# Tuning a helical minibinder against a DUF5082 protein

An arginine juts from a helix lined with leucines and isoleucines, setting a positive charge beside a greasy strip. This site belongs to our target, a DUF5082 domain-containing protein from Bacillaceae.

Target sequence: MQKEDQIIGMLEQILSKQDEHSRILGEHSEKLDEHSKKLDEHTRILGEHSQKHDNHSTQFTEHSDILRALRTGQEHLKAEIDGMKISNAREFGTGTLKEENNTVSINLKLLRDEIWANRVDIARIKNTMGMN

Starting 65-residue minibinder: SKAMRQMQIDTVKRNVARNAREEMQIGRDHPHAKGENGQMMADMMQDLGEQAQAIREMEAVLAAE

Predicted starting complex, target first:
């Protein structure tokens, strides 16, 4: 009779410990879910950074090409301007030179129109970005 | 959107680079161009230089957003 009461008391303690273990397992399960979500988010962010790096590498190549072309062109035009100052105001009046100059003038005017179109496009982009 | 504006900037960059190469080719093919043609080439190259600088400024503003 009294030994039966002790066994019942021990069973109650075992049940209480089982409830505590279940609560702790639930807490661990929640933490594991939270960590899994963080790992997924970190993976997504790493993917975005990799794509930004690839885009920046492409832009660097394009910027380098433009700067190289402009530096070379500026050096060439400065040399041409300096040469024009030395040769004075005399112009060649031969028919062959006149025809070559007309062809060059036409090609330059077409190129100038393309360059002007770039200026218009830049102004439009600047306006949409609030730059003036 | 930021992506749309970057696409527009990239298009103008390609055009500026193409025009710079085209002008340098004309300069190589006609090294003695003088008078109005020489002045046009100088003005156009300066304009391309200003356009390249404007592109750099636009990209700096976009990256700060």
């Amino acid at each position: 009779m009294q030994k039966e009461d002790q066994i019942i008391g021990m069973l109650e303690q075992i049940l209480s410990k089982q409830d505590e273990h279940s609560r702790i397992l639930g807490e661990h399960s929640e933490k594991l879910d939270e960590h899994s979500k963080k790992l997924d988010e970190h993976t997504r962010i790493l993917g975005e950074h990799s794509q930004k790096h690839d885009n920046h590498s492409t832009q660097f190549t394009e910027h380098s090409d433009i700067l190289r072309a402009l530096r070379t062109g500026q050096e060439h035009l400065k040399a041409e301007i300096d040469g024009m100052k030395i040769s004075n105001a005399r112009e060649f009046g031969t028919g062959t030179l006149k025809e070559e100059n007309n062809t060059v003038s036409i090609n330059l005017k077409l190129l100038r129109d393309e360059i002007w179109a770039n200026r218009v496009d830049i102004a439009r982009i600047k306006n949409t970005m609030g730059m003036n | 959107s930021k992506a749309m504006r970057q696409m527009q900037i990239d298009t103008v960059k390609r055009n500026v680079a193409r025009n710079a190469r085209e002008e340098m080719q004309i300069g190589r093919d006609h090294p003695h161009a003088k008078g109005e043609n020489g002045q046009m080439m100088a003005d156009m190259m300066q304009d391309l230089g200003e356009q390249a600088q404007a592109i750099r400024e636009m990209e700096a503003v976009l990256a700060a957003e």

All structures and binding changes here are computed, not measured. Each mutant carries substitutions in the binder and is compared with the reference, the best design so far, which changes only when a mutant beats it.

## 1. Asn37Met/Asp47Lys

On the binder's second helix, Asn37 hydrogen-bonds to the backbone of target Asn101, and Asp47 forms a salt bridge with target Arg119. Predicted affinity is far lower, and no reliable bound structure emerges. Lysine probably repels the arginine, though neither substitution is tested alone.

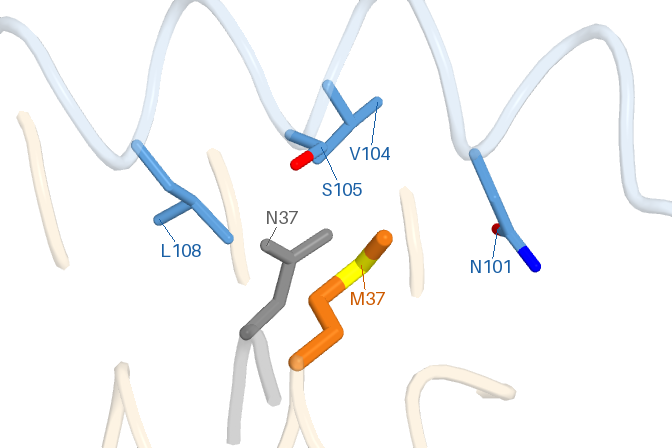
Asn37Met, with the old side chain gray, the new one orange, and target Asn101, Val104, Ser105 and Leu108 blue. Each close-up shows one of several predicted models, with close polar atoms joined by dashes; the description keeps to bonds found in a majority of the models.

## 2. Asn37Leu/Gly49Ala/Val61Ala

Asn37 also rests against target Val104, Ser105 and Leu108. Gly49 has no steady partner, and Val61 touches target Met129 and Met131. Computed binding is essentially unchanged. Ala49 grazes target Leu70, and Ala61 keeps only Met131. Leu37 loses the hydrogen bond but still packs, which may compensate.

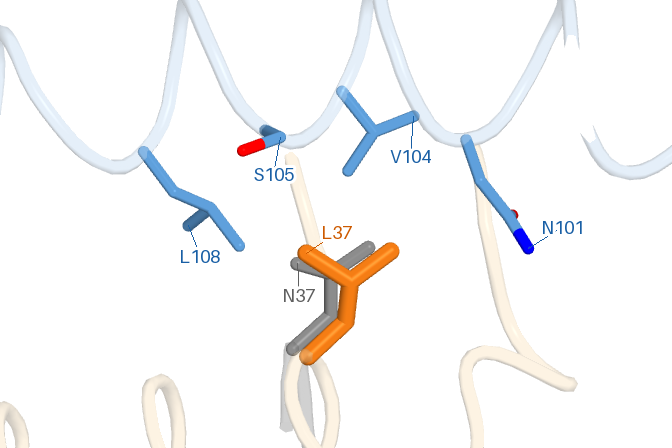
Asn37Leu beside target Asn101, Val104, Ser105 and Leu108.

## 3. Asn15Tyr/Met40Tyr

Asn15, on the first helix, brushes target Asn118, while Met40, on the second, lies across target Leu108, Lys109 and Arg112. The predicted effect is negative. Tyr15 hardly engages, and Tyr40 hydrogen-bonds to Arg112 but leaves Lys109. Binder Arg18 also loses its salt bridge to target Glu114, suggesting that the rings disturb the surrounding fit.

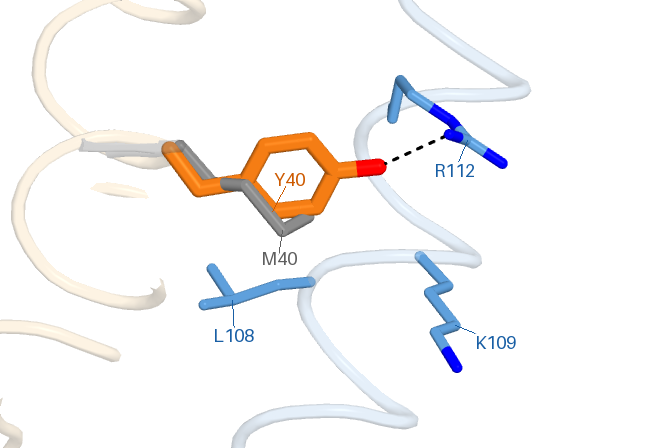
Met40Tyr near target Leu108, Lys109 and Arg112, with the old binder overlaid on the new pose.

## 4. Gln51Ile

Midway along the second helix, Gln51 hydrogen-bonds to target Asn118 and the backbone of target Ile115. Computed binding goes down. Isoleucine packs against target Arg119 and Ile122, but that apparently cannot repay the lost hydrogen bonds.

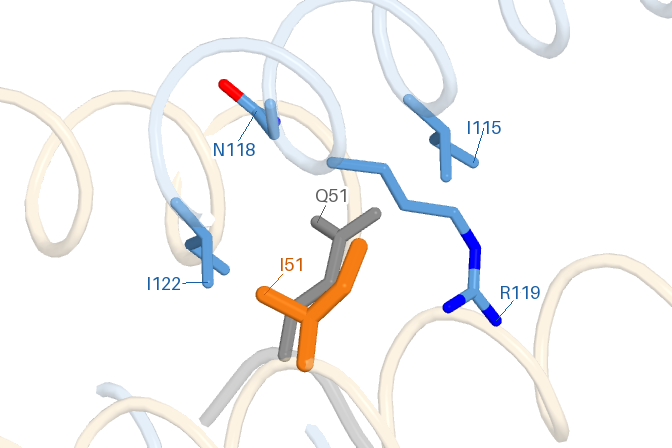
Gln51Ile among target Ile115, Asn118, Arg119 and Ile122.

## 5. Glu50Tyr

Glu50, like binder Asp47, forms a salt bridge with target Arg119. Tyrosine here is predicted to diminish binding. The ring finds no lasting contact, so the likely cost is the missing charge pair.

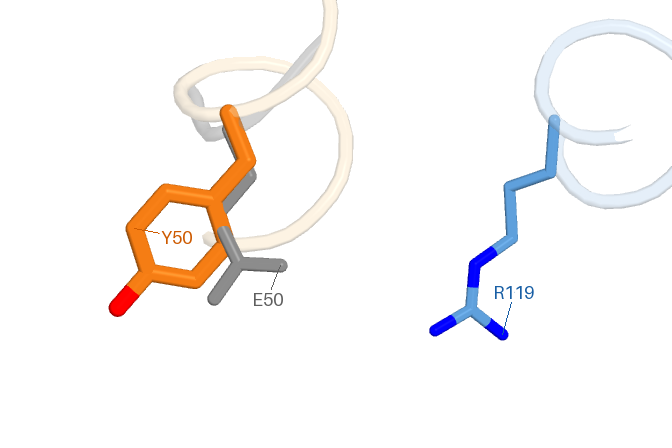
Glu50Tyr with target Arg119.

## 6. Glu65Met

Glu65, the binder's last residue, has no steady contact with the target. Predicted affinity is higher, and this mutant becomes the reference. Met65 only skims target Met129, but the binder shifts and its Arg5 hydrogen-bonds to target Thr128. The benefit may come from that repositioning more than from direct packing.

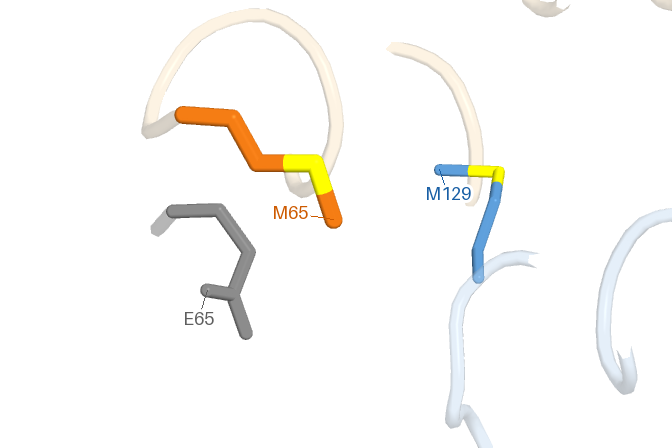
Glu65Met with target Met129.

## 7. Asn37Tyr/Gln51Met/Leu62Pro

Asn37 and Gln51 hydrogen-bond to target Asn101 and Asn118, respectively, and Leu62 leans on target Met129. Computed binding goes down. Tyr37 and Met51 pack without those bonds, while Pro62 loses touch with the target. Proline also tends to break helices, so any of the three could contribute.

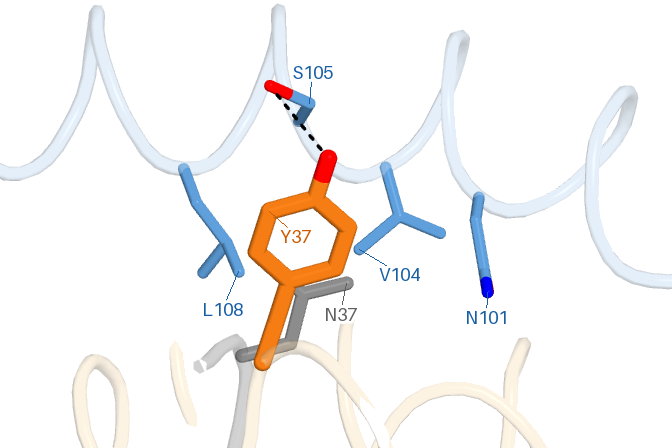
Asn37Tyr beside target Asn101, Val104, Ser105 and Leu108.

## 8. Ile26Val

Ile26, late in the first helix, sits against target Leu108. Trimming it by one carbon has a negative predicted effect. Valine still reaches Leu108, so the contacts offer no clear explanation, though it may fill the space less snugly.

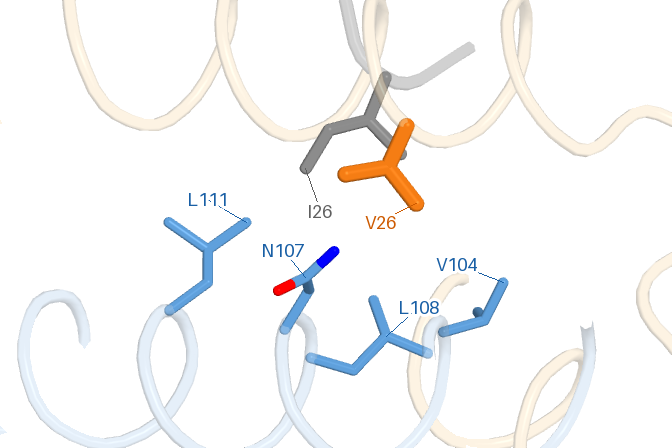
Ile26Val among target Val104, Asn107, Leu108 and Leu111.

## 9. Asn19Gln

From the first helix, Asn19 touches target Leu111 and Ile115 and hydrogen-bonds to target Glu114 and Asn118. Predicted affinity holds about level. Glutamine keeps these partners, now bonding to the backbone of Glu114, so the longer amide seems to do much the same job.

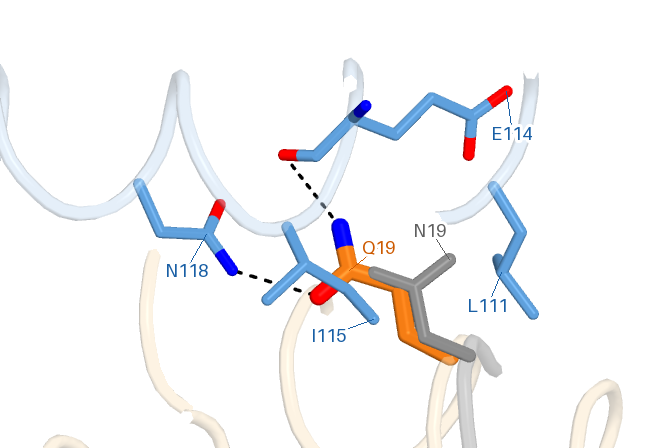
Asn19Gln facing target Leu111, Glu114, Ile115 and Asn118.

## 10. His30Asn

In the loop between the binder's helices, His30 hydrogen-bonds to target Glu100 and touches target Val104. With asparagine, predicted affinity is lower. The binder shifts, and Asn30 retains only Val104, probably because it is too short to reach the glutamate.

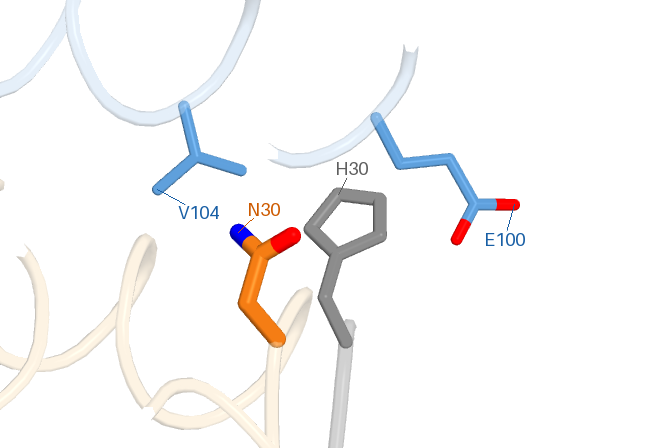
His30Asn with target Glu100 and Val104.

## 11. Lys34Ser/Asn37Asp/Met44Leu

Loop residue Lys34 touches target Met84 and Asn88, Asn37 bonds to the backbone of target Asn101, and Met44 packs against target Leu111, Arg112 and Ile115. Computed binding goes down sharply.

Ser34 has no steady partner, Asp37 bonds to target Ser105 instead, and Leu44 keeps methionine's neighbors. The binder moves, breaking the salt bridge from its Glu50 to target Arg119. Aspartate's inability to donate a hydrogen bond may matter, but the causes cannot be separated.

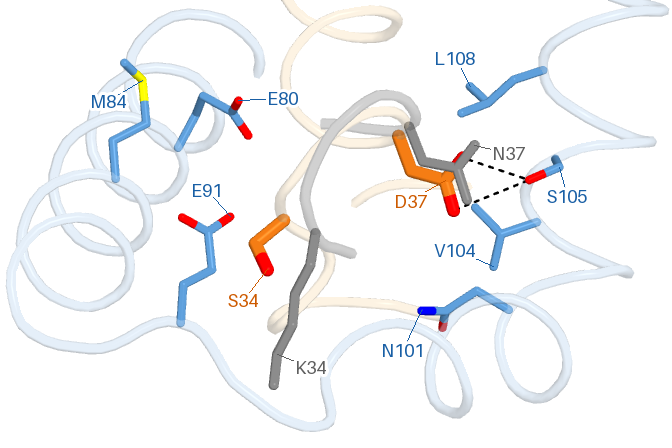
Asn37Asp and Lys34Ser near target Met84, Asn101, Val104, Ser105 and Leu108.

## 12. Gln51Tyr/Ala54Val

Gln51 bonds to target Ile115 and Asn118, while Ala54, a turn away, lightly touches target Ile122 and Lys126. The predicted effect is strongly negative. Both new side chains pack against the target, but glutamine's hydrogen bonds vanish, as does the one from binder Asn19 to target Glu114. Extra bulk seems a poor trade for these polar contacts.

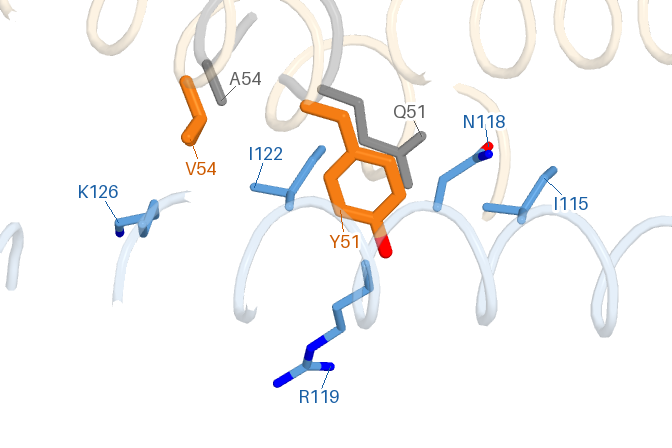
Gln51Tyr and Ala54Val along target Ile115, Asn118, Arg119, Ile122 and Lys126.

## 13. Lys34Ser/Gly38Lys

Lys34 rests on target Met84 and Asn88, and Gly38, early in the second helix, scarcely reaches target Ile81. The pair is predicted to boost binding and joins Glu65Met in the reference. The backbone of Ser34 hydrogen-bonds to target Asn101, and Lys38 lies against target Glu80, plausibly helped by their opposite charges. Lys34Ser also appears in mutant 11, so serine alone is no guarantee.

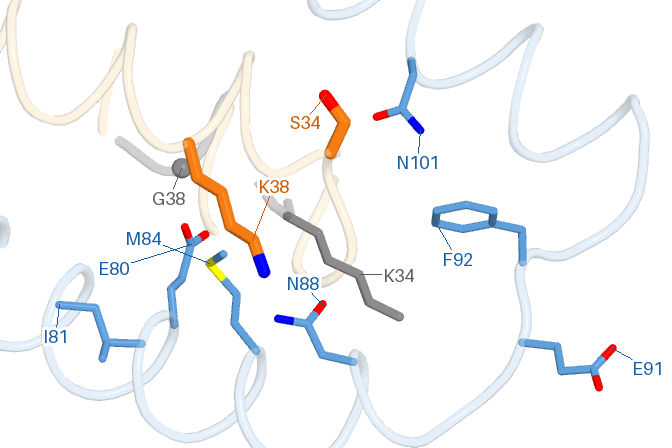
Lys34Ser and Gly38Lys near target Glu80, Ile81, Met84, Asn88 and Asn101.

## 14. Gln8Val/Asn19Tyr/Glu23Val

These polar residues on the first helix all touch hydrophobic ones: Gln8 meets target Ile125, Asn19 target Leu111 and Ile115, and Glu23 the same Leu111. Computed binding goes up, and all three substitutions enter the reference.

The valines keep the old partners, while Tyr19 spreads over target Leu111, Glu114, Ile115 and Asn118 without asparagine's hydrogen bonds. A better hydrophobic match probably outweighs that loss, though no single substitution can claim the credit.

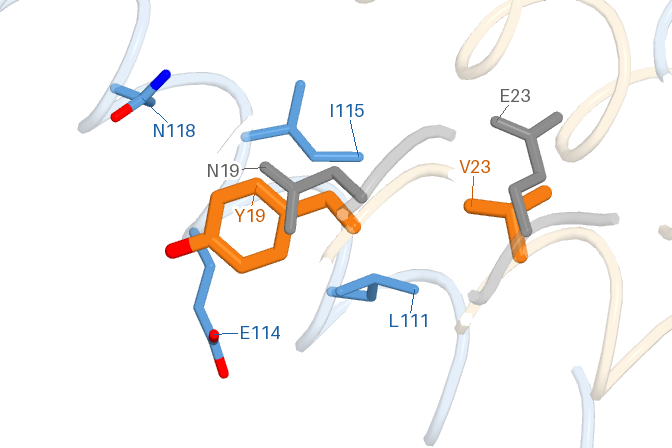
Asn19Tyr and Glu23Val facing target Leu111, Glu114, Ile115 and Asn118.

## 15. Ile26Val/Leu48Tyr

Ile26 contacts target Leu108, and Leu48, on the second helix, spans target Leu70 and Ile115. Predicted affinity is much lower. Val26 keeps its partner, but Tyr48 leaves Ile115 and merely grazes Leu70. Ile26Val alone costs less in an earlier reference, which suggests that an ill-fitting tyrosine adds to the damage.

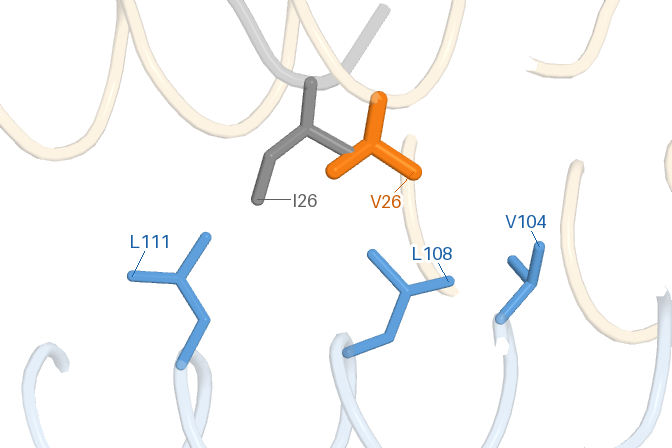
Ile26Val beside target Val104, Leu108 and Leu111.

## 16. Ser34Asn/Asn37Leu/Gln51Tyr

Ser34 and Asn37 hydrogen-bond to target Asn101, and Gln51 to target Ile115 and Asn118. The combination is predicted to diminish binding greatly. All those bonds disappear, although Leu37 and Tyr51 still pack. Since Asn37Leu is tolerated in mutant 2 and Gln51Tyr features in another steep drop, the tyrosine is the leading suspect.

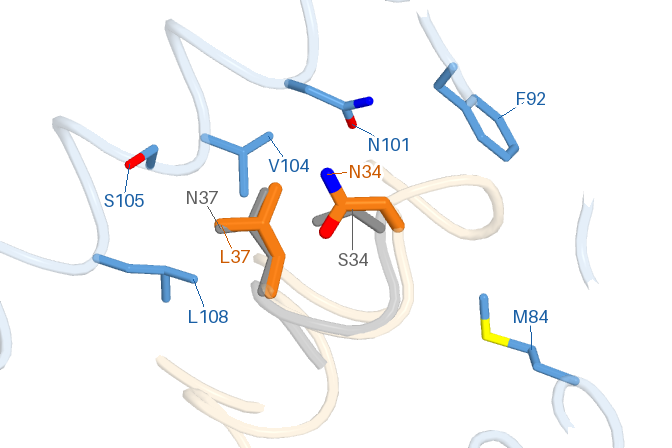
Asn37Leu and Ser34Asn near target Met84, Asn101, Val104, Ser105 and Leu108.

## The final design

Mutant 14 is the best overall, with far higher predicted affinity than the start and a confidently modelled interface. It carries Gln8Val/Asn19Tyr/Glu23Val/Lys34Ser/Gly38Lys/Glu65Met.

Final sequence: SKAMRQMVIDTVKRNVARYAREVMQIGRDHPHASGENKQMMADMMQDLGEQAQAIREMEAVLAAM

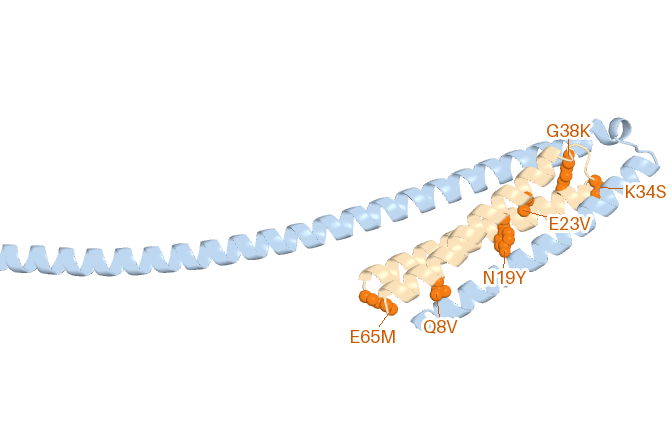
The final complex, with the target pale blue, the binder pale orange and side chains that differ from the start as orange spheres.

## What this target wants

The predictions favor hydrophobic cover along the target's Leu108, Leu111, Ile115, Ile122, Ile125 and Met129. The binder supplies it with Val8, Tyr19, Val23 and Ile26 on one helix, Met40, Met44, Leu48 and Met58 on the other, and Met65 at the tail.

They also favor matched polar partners: acids at binder positions 47 and 50 for target Arg119, glutamine at 51 for target Asn118 and the Ile115 backbone, and histidine at 30 for target Glu100. Binder Ser34 and Lys38 do well together, facing target Asn101 and Glu80, while binder position 37 suits asparagine but can tolerate leucine.

The predictions argue against removing the acids near the arginine, shortening binder residues 26 or 30, and trading Gln51's hydrogen bonds for packing. Tyrosine at binder positions 40 or 48 and proline at 62 also look risky, although each appears only in combination.